Scientist: The surface this nanobody covers is mostly β-sheet, with a few adjoining loops, on a YbjN domain-containing protein from Mycobacteriaceae.

The target sequence is: MATLADRLAAVLAEVLAVDSEPDGALTVRHDGTLASLRVVPIADDLELVSLTQILGWDLPLTMTLRQRAAEQADLSQLGTVTLVEKDAESADAMLRYNFPGTGLTDDALRTLVLLVLAKGVDIRGVLTG

The starting nanobody is: QVQLVESGGGLVQAGGSLRLSCAASGFTISNSVLHWYRQAPGKEREWVAAIYGSRGSTHYADSVKGRFTISRDNAKNTVYLQMNSLKPEDTAVYYCNVYGLGGGDDEGNYWGQGTQVTVSS

Modelled complex:
Amino acid sequence: MATLADRLAAVLAEVLAVDSEPDGALTVRHDGTLASLRVVPIADDLELVSLTQILGWDLPLTMTLRQRAAEQADLSQLGTVTLVEKDAESADAMLRYNFPGTGLTDDALRTLVLLVLAKGVDIRGVLTG
Amino acid sequence: QVQLVESGGGLVQAGGSLRLSCAASGFTISNSVLHWYRQAPGKEREWVAAIYGSRGSTHYADSVKGRFTISRDNAKNTVYLQMNSLKPEDTAVYYCNVYGLGGGDDEGNYWGQGTQVTVSS
Repeated sequence: MATLADRLAAVLAEVLAVDSEPDGALTVRHDGTLASLRVVPIADDLELVSLTQILGWDLPLTMTLRQRAAEQADLSQLGTVTLVEKDAESADAMLRYNFPGTGLTDDALRTLVLLVLAKGVDIRGVLTG
Repeated sequence: QVQLVESGGGLVQAGGSLRLSCAASGFTISNSVLHWYRQAPGKEREWVAAIYGSRGSTHYADSVKGRFTISRDNAKNTVYLQMNSLKPEDTAVYYCNVYGLGGGDDEGNYWGQGTQVTVSS
């Protein structure tokens, strides 16, 4: 039987460009963003899908960016917005979402990932616009 | 212990080429966001390029687009910056920066010590 990682790769390849990474992660592209997906075992019969979507590179780390990121994190039901601060003046922006994947159907996996990625694109527009 | 070591800098005439390397130890770069930055004397650090993923979405500052190429070799745990058509304005110390995307916390923003590039006119 196919593993969750194999199912995830196959299901997403139907609708997205998917790259399988040597360490087992999947890299997907959606509407100008990149995301990394990884299956993380947390119990014998329970695996999480860990999704991190890159929303922006080297953004000016202003009070406006901090406020917008915090507001989007508060509003989001599918993931959280984080800033990776590289120094006092710049950060990369991320959307992070973890969900249990073991019991989901292929349709649910596809739908949930696409919804999260679409939300991330919207959030990027708010952070960079 | 995470360590990044840049190399490949030097003196080159305008129009020339150099290839920089950033060798990583203490972590695996395959699931990491990798950047090159540069800093000229008396100036703020400037972002140059970023790469993530095996086929790599690459992104470049406008000032280097078309001249510089970021790449990586996961087997050697090394990221590269190929710099072509060099200009005196490219003179700077070049730094690599890395952080991982695995599993939540992002405390490990790591920088190398830099490698000097000097472009003579």

Numbering runs sequentially along each chain, with no antibody scheme. What kind of evidence do we have?

Colleague: All the structures and binding effects here are computed predictions, not measurements. Each mutant is built on the current lead and compared with it.

Scientist: What does S54P/N109L do to the starting design?

Colleague: Predicted affinity falls. Binder Ser54, in CDR2, hydrogen-bonds to target Glu21, partly through its backbone, and Asn109, in CDR3, bonds to the backbone of target Glu85. Proline lacks a backbone NH and leucine has no polar side chain, so either could be responsible. The mutant has no reliable docking position to inspect.

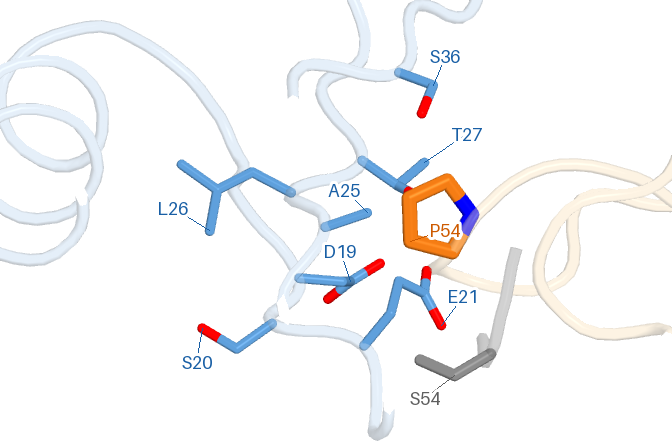
S54P near target Glu21 and Thr27, with the old side chain gray, the new one orange and target residues blue. Each close-up shows one of several predicted models, with close polar atoms joined by dashes; the text follows the consensus of the predictions, so the two can differ.

Scientist: And Y99N, in CDR3?

Colleague: It is predicted to be harmful. Binder Tyr99 lies against target Val84, Asp92 and Met94 and hydrogen-bonds to Asp92. Asparagine is probably too short to do both jobs, though the model cannot place this mutant with confidence.

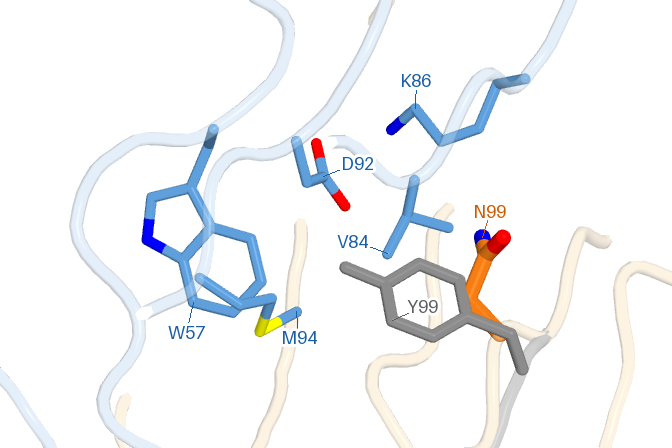
Y99N with target Val84, Asp92 and Met94.

Scientist: What about a larger ring there, Y99W?

Colleague: That mutant is predicted to bind more weakly, and its placement is also uncertain. Tryptophan is aromatic but lacks the hydroxyl, which suggests the site wants tyrosine's particular shape and polar tip.

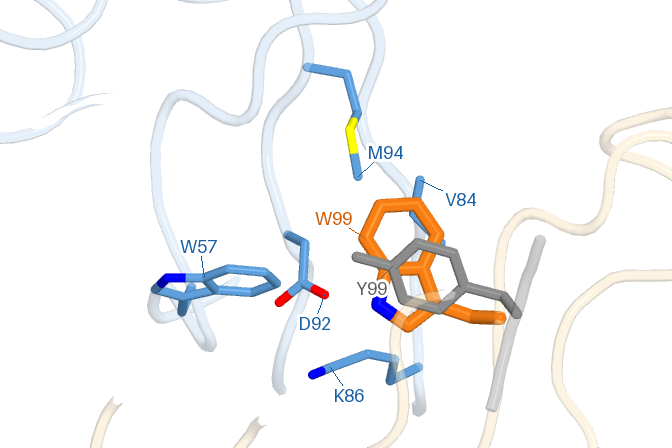
Y99W beside target Val84, Lys86, Asp92 and Met94.

Scientist: How does Y52N/R55K fare in CDR2?

Colleague: It is inferior by the score. Binder Tyr52 rests on target Thr27, Leu34 and Ile54 and bonds to Ser36, while binder Arg55 forms a salt bridge with target Asp19. Lysine keeps the charge, but asparagine gives up the ring. No dependable pose emerges, and the two effects cannot be separated.

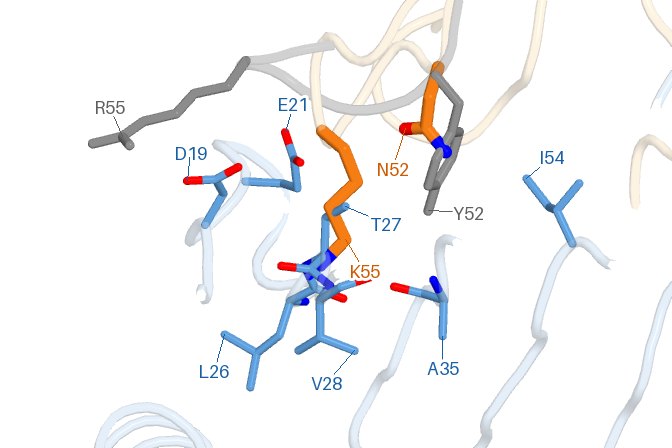
Y52N/R55K near target Asp19, Thr27 and Ile54.

Scientist: And D106W, in CDR3?

Colleague: Predicted affinity drops. Binder Asp106 has no lasting contact with the target, and the tryptophan mutant has no trustworthy pose, so contacts do not explain this.

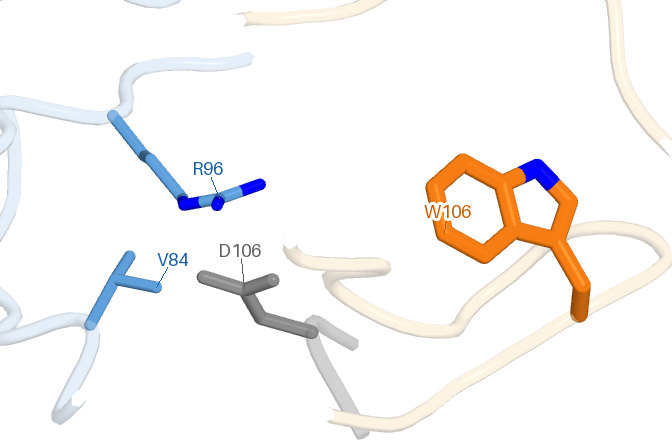
D106W with target Val84 and Arg96.

Scientist: What happens with R55G?

Colleague: The change is predicted to be harmful. Glycine cannot make binder Arg55's salt bridge to target Asp19, and it may loosen the loop. Both are inferences, since the docking is uncertain.

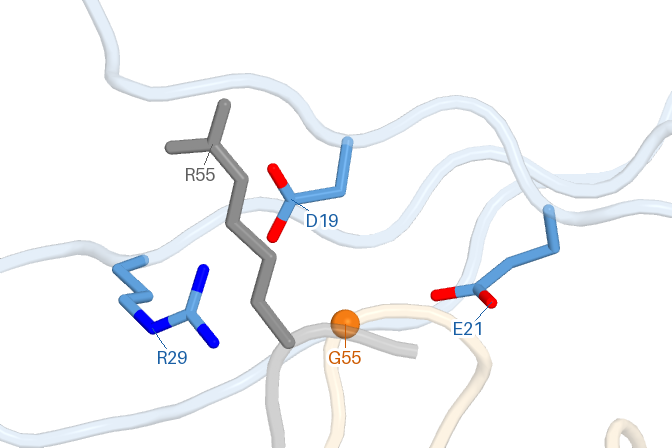
R55G near target Asp19, Glu21 and Arg29.

Scientist: How about A50L/R55Y/Y99Q?

Colleague: Weaker binding is predicted, with no convincing pose. The binder's small Ala50, in CDR2, sits against target Trp57, where leucine may crowd. The other changes remove the charge facing target Asp19 and the ring on target Val84 and Met94. Any of them could matter.

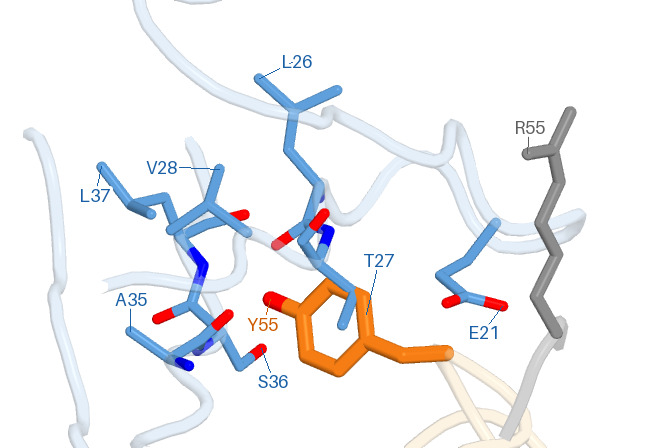
R55Y with target Glu21, Thr27 and Ser36.

Scientist: And G56Q, in CDR2?

Colleague: It comes out inferior by the score. Binder Gly56 makes no persistent contact and the mutant is not reliably placed, so the cause is unclear. The loop may need a backbone shape that glycine adopts easily.

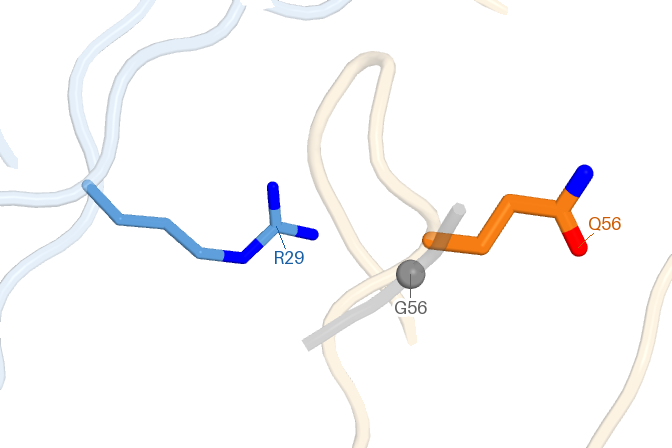
G56Q beside target Arg29.

Scientist: What does S57H do next door?

Colleague: Predicted affinity rises, making this the current lead. Binder Ser57 only touches target Leu34. Histidine keeps that contact and adds hydrogen bonds to target Asp19 and Arg29, plausibly because its ring reaches farther and can both donate and accept.

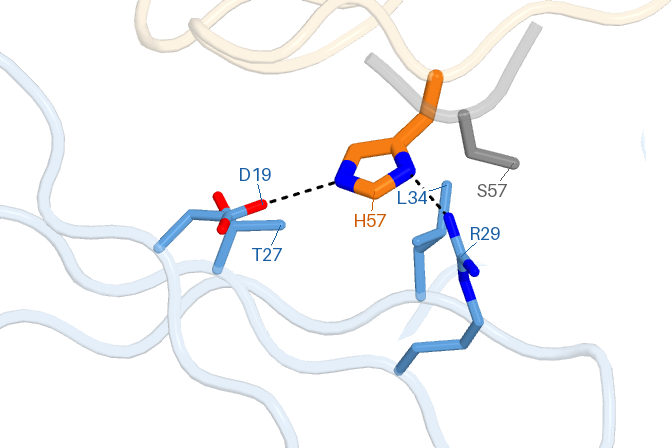
S57H with target Asp19, Arg29 and Leu34.

Scientist: What about Y52F/G53H on that background?

Colleague: The pair is predicted to bind more tightly and becomes the current lead. Binder Phe52 gives up tyrosine's hydrogen bonds to target Thr27 and Ser36 but nestles more broadly, against Thr27, Leu34, Ala35, Ser36, Ile54 and Trp57. Binder His53 bonds to target Ser36 and leans on Glu21, which glycine only grazes. This division of labor seems to outweigh losses elsewhere, including binder Arg55's salt bridge.

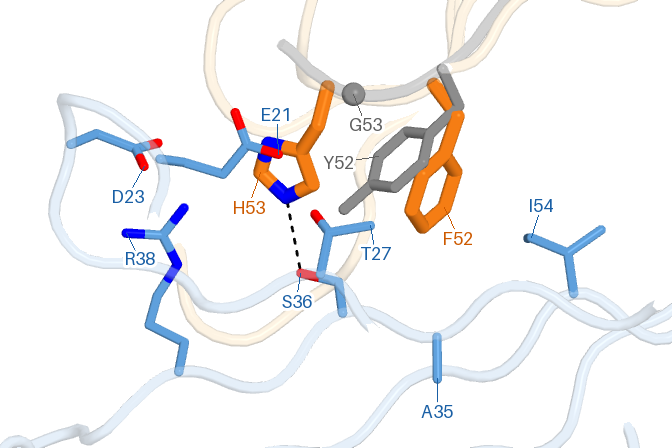
Y52F/G53H among target Glu21, Thr27, Ser36 and Ile54.

Scientist: And if F52Y puts the hydroxyl back?

Colleague: Predicted affinity falls sharply, and no credible pose remains. Binder Phe52 occupies a largely hydrophobic patch around target Leu34, Ile54 and Trp57. Tyrosine fits when binder position 53 is glycine, so its hydroxyl may be unwelcome specifically once His53 engages target Ser36.

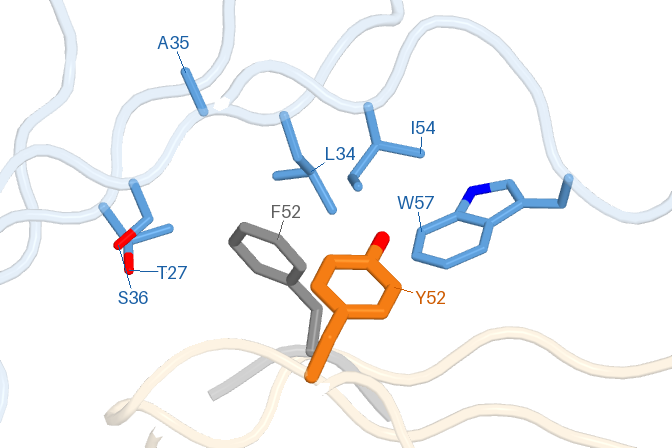
F52Y with target Leu34, Ser36, Ile54 and Trp57.

Scientist: How does V33I/H53G/H59V compare?

Colleague: It is predicted to bind more weakly. Binder Ile33, in CDR1, adds target Ile54 to valine's contact with Trp57, but binder Phe52 loses both, as though displaced. Binder Gly53 gives up the bond to target Ser36, and Val59, in CDR2, keeps target Trp57 but leaves Leu34. No single change can be blamed.

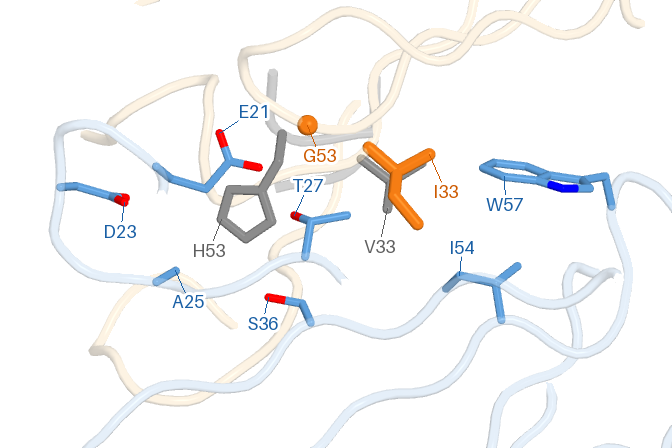
H53G and V33I near target Glu21, Ser36, Ile54 and Trp57.

Scientist: And L34P/H57S/H59V?

Colleague: This mutant is superior by the score and takes over as the current lead. Binder position 34, in CDR1, has no regular target contact as leucine or proline. Binder Ser57 gives up histidine's bonds to target Asp19 and Arg29, and Val59 again touches only target Trp57. The contacts do not explain the gain. Proline might stiffen the loop, but nothing isolates it.

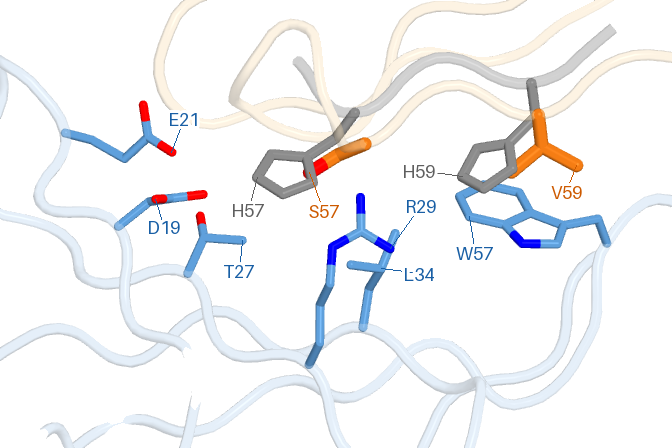
H57S and H59V with target Asp19, Arg29, Leu34 and Trp57.

Scientist: What does N97W do at the base of CDR3?

Colleague: It is predicted to be helpful, so the current lead now carries it. Binder Asn97 touches and hydrogen-bonds to target Lys86, whereas tryptophan spreads across Val84, Glu85 and Lys86. Binder His35 and Tyr37 lose their bonds to that lysine, and Tyr37 regains one to target Asp58. A broad ring against valine and lysine's carbon chain appears worth the trade.

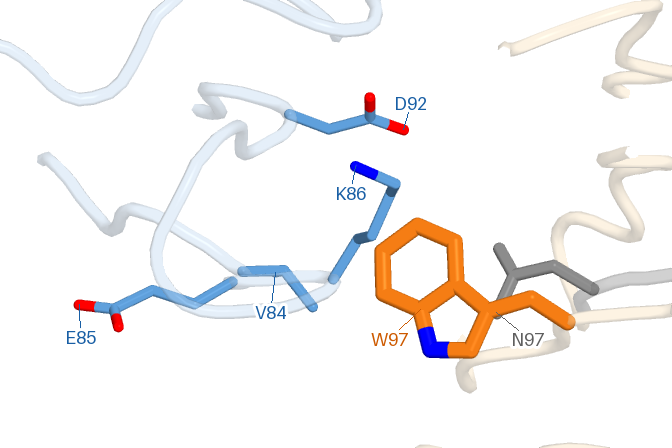
N97W with target Val84, Glu85 and Lys86.

Scientist: What about H35F, in CDR1?

Colleague: Much weaker binding is predicted. Binder His35 hydrogen-bonds to target Asp92, which phenylalanine cannot do. The nanobody docks differently, with Phe35 against target Thr111 and Leu115, suggesting that the histidine helps anchor the original arrangement.

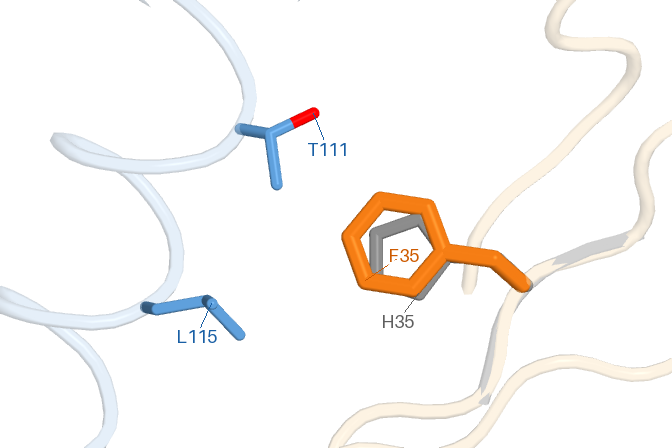
H35F with target Thr111 and Leu115.

Scientist: And G100R, in CDR3?

Colleague: It is far inferior by the score. Binder Gly100 bonds through its backbone to target Arg96, while arginine finds no stable partner. Binder Phe52, Ser57 and Leu101 also lose contacts. Bulk, or a positive charge near target Arg96, may push the loop away.

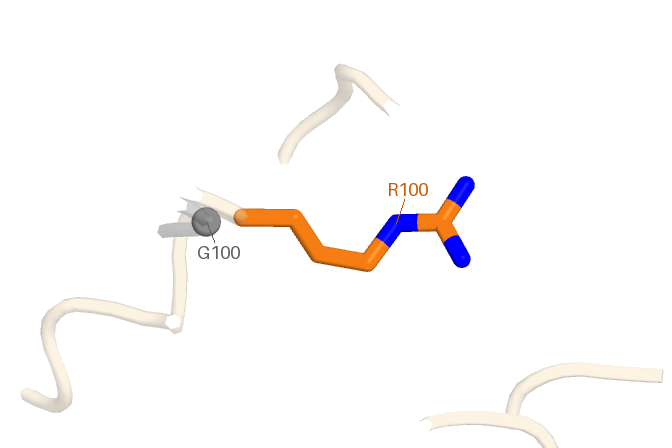
G100R, with no target residue close enough to be drawn.

Scientist: How does P34M/H53G/W97N do?

Colleague: Predicted affinity drops steeply. Binder Met34, like proline, stays clear of the target. Binder Gly53 loses the bond to target Ser36 and hardly reaches Glu21 or Thr27, and Asn97 retains only target Lys86. Undoing the tryptophan probably contributes, given its effect alone, but the shares are unknown.

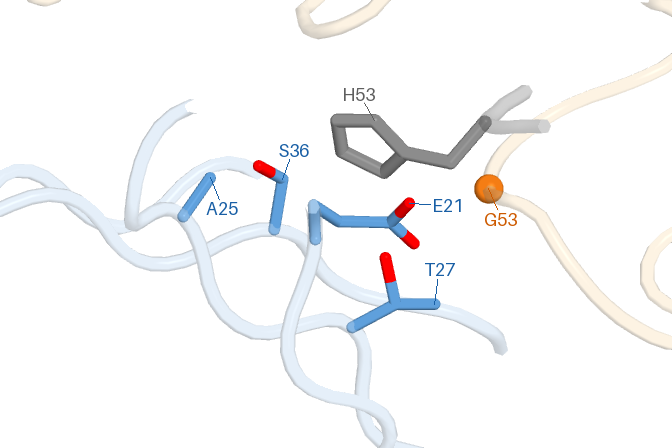
H53G near target Glu21, Thr27 and Ser36.

Scientist: And H35Y/F52W/R55G?

Colleague: The combination is predicted to be very harmful. Binder Tyr35 keeps the bond to target Asp92 and adds contact with Val84 and Lys86, but Trp52 loses target Thr27, Ala35 and Trp57. Binder Arg55 only brushes the target in the current lead, so glycine removes little contact. The pose shifts and binder Tyr37 leaves target Asp58, perhaps because the larger rings fit poorly.

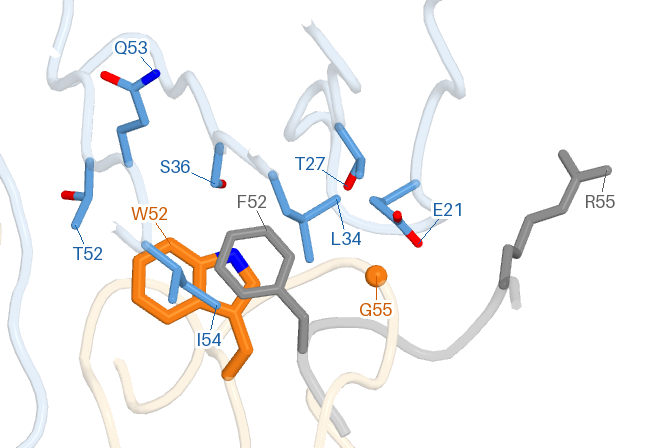
F52W and R55G with target Glu21, Thr27, Leu34, Ser36 and Ile54.

Scientist: Which design comes out best overall?

Colleague: The one carrying L34P/Y52F/G53H/H59V/N97W, with binder position 57 back to serine. It is far superior to the start by the score, and its interface is predicted with confidence.

Its sequence is: QVQLVESGGGLVQAGGSLRLSCAASGFTISNSVPHWYRQAPGKEREWVAAIFHSRGSTVYADSVKGRFTISRDNAKNTVYLQMNSLKPEDTAVYYCWVYGLGGGDDEGNYWGQGTQVTVSS

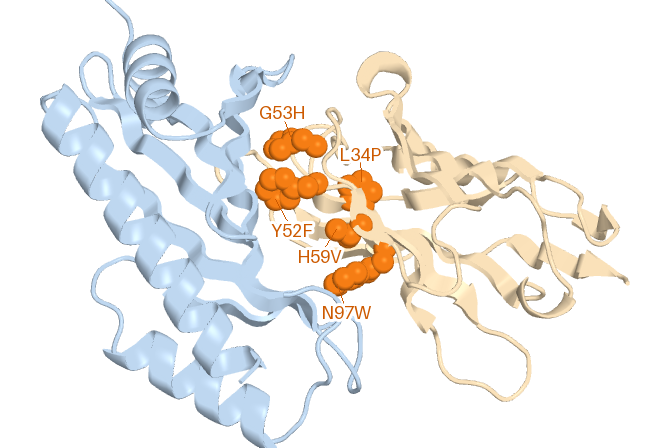
The final complex, with the target pale blue, the binder pale orange and side chains that differ from the start as orange spheres.

Scientist: So what does this target want from a binder?

Colleague: The predictions favor aromatic side chains on two patches, with hydrogen bonds alongside. On one, binder Phe52 covers target Leu34, Ile54 and Trp57, while binder His53 bonds to target Ser36 and binder Ser54 to target Glu21. On the other, binder Trp97 and Tyr99 cover target Val84, Lys86 and Met94, while binder His35 and Tyr99 both bond to target Asp92.

They also favor keeping glycine at binder positions 56 and 100, whose backbones bond to target Arg29 and Arg96 in the final model. They argue against tyrosine at binder position 52 alongside His53, phenylalanine at 35, arginine at 100, and either asparagine or tryptophan at 99.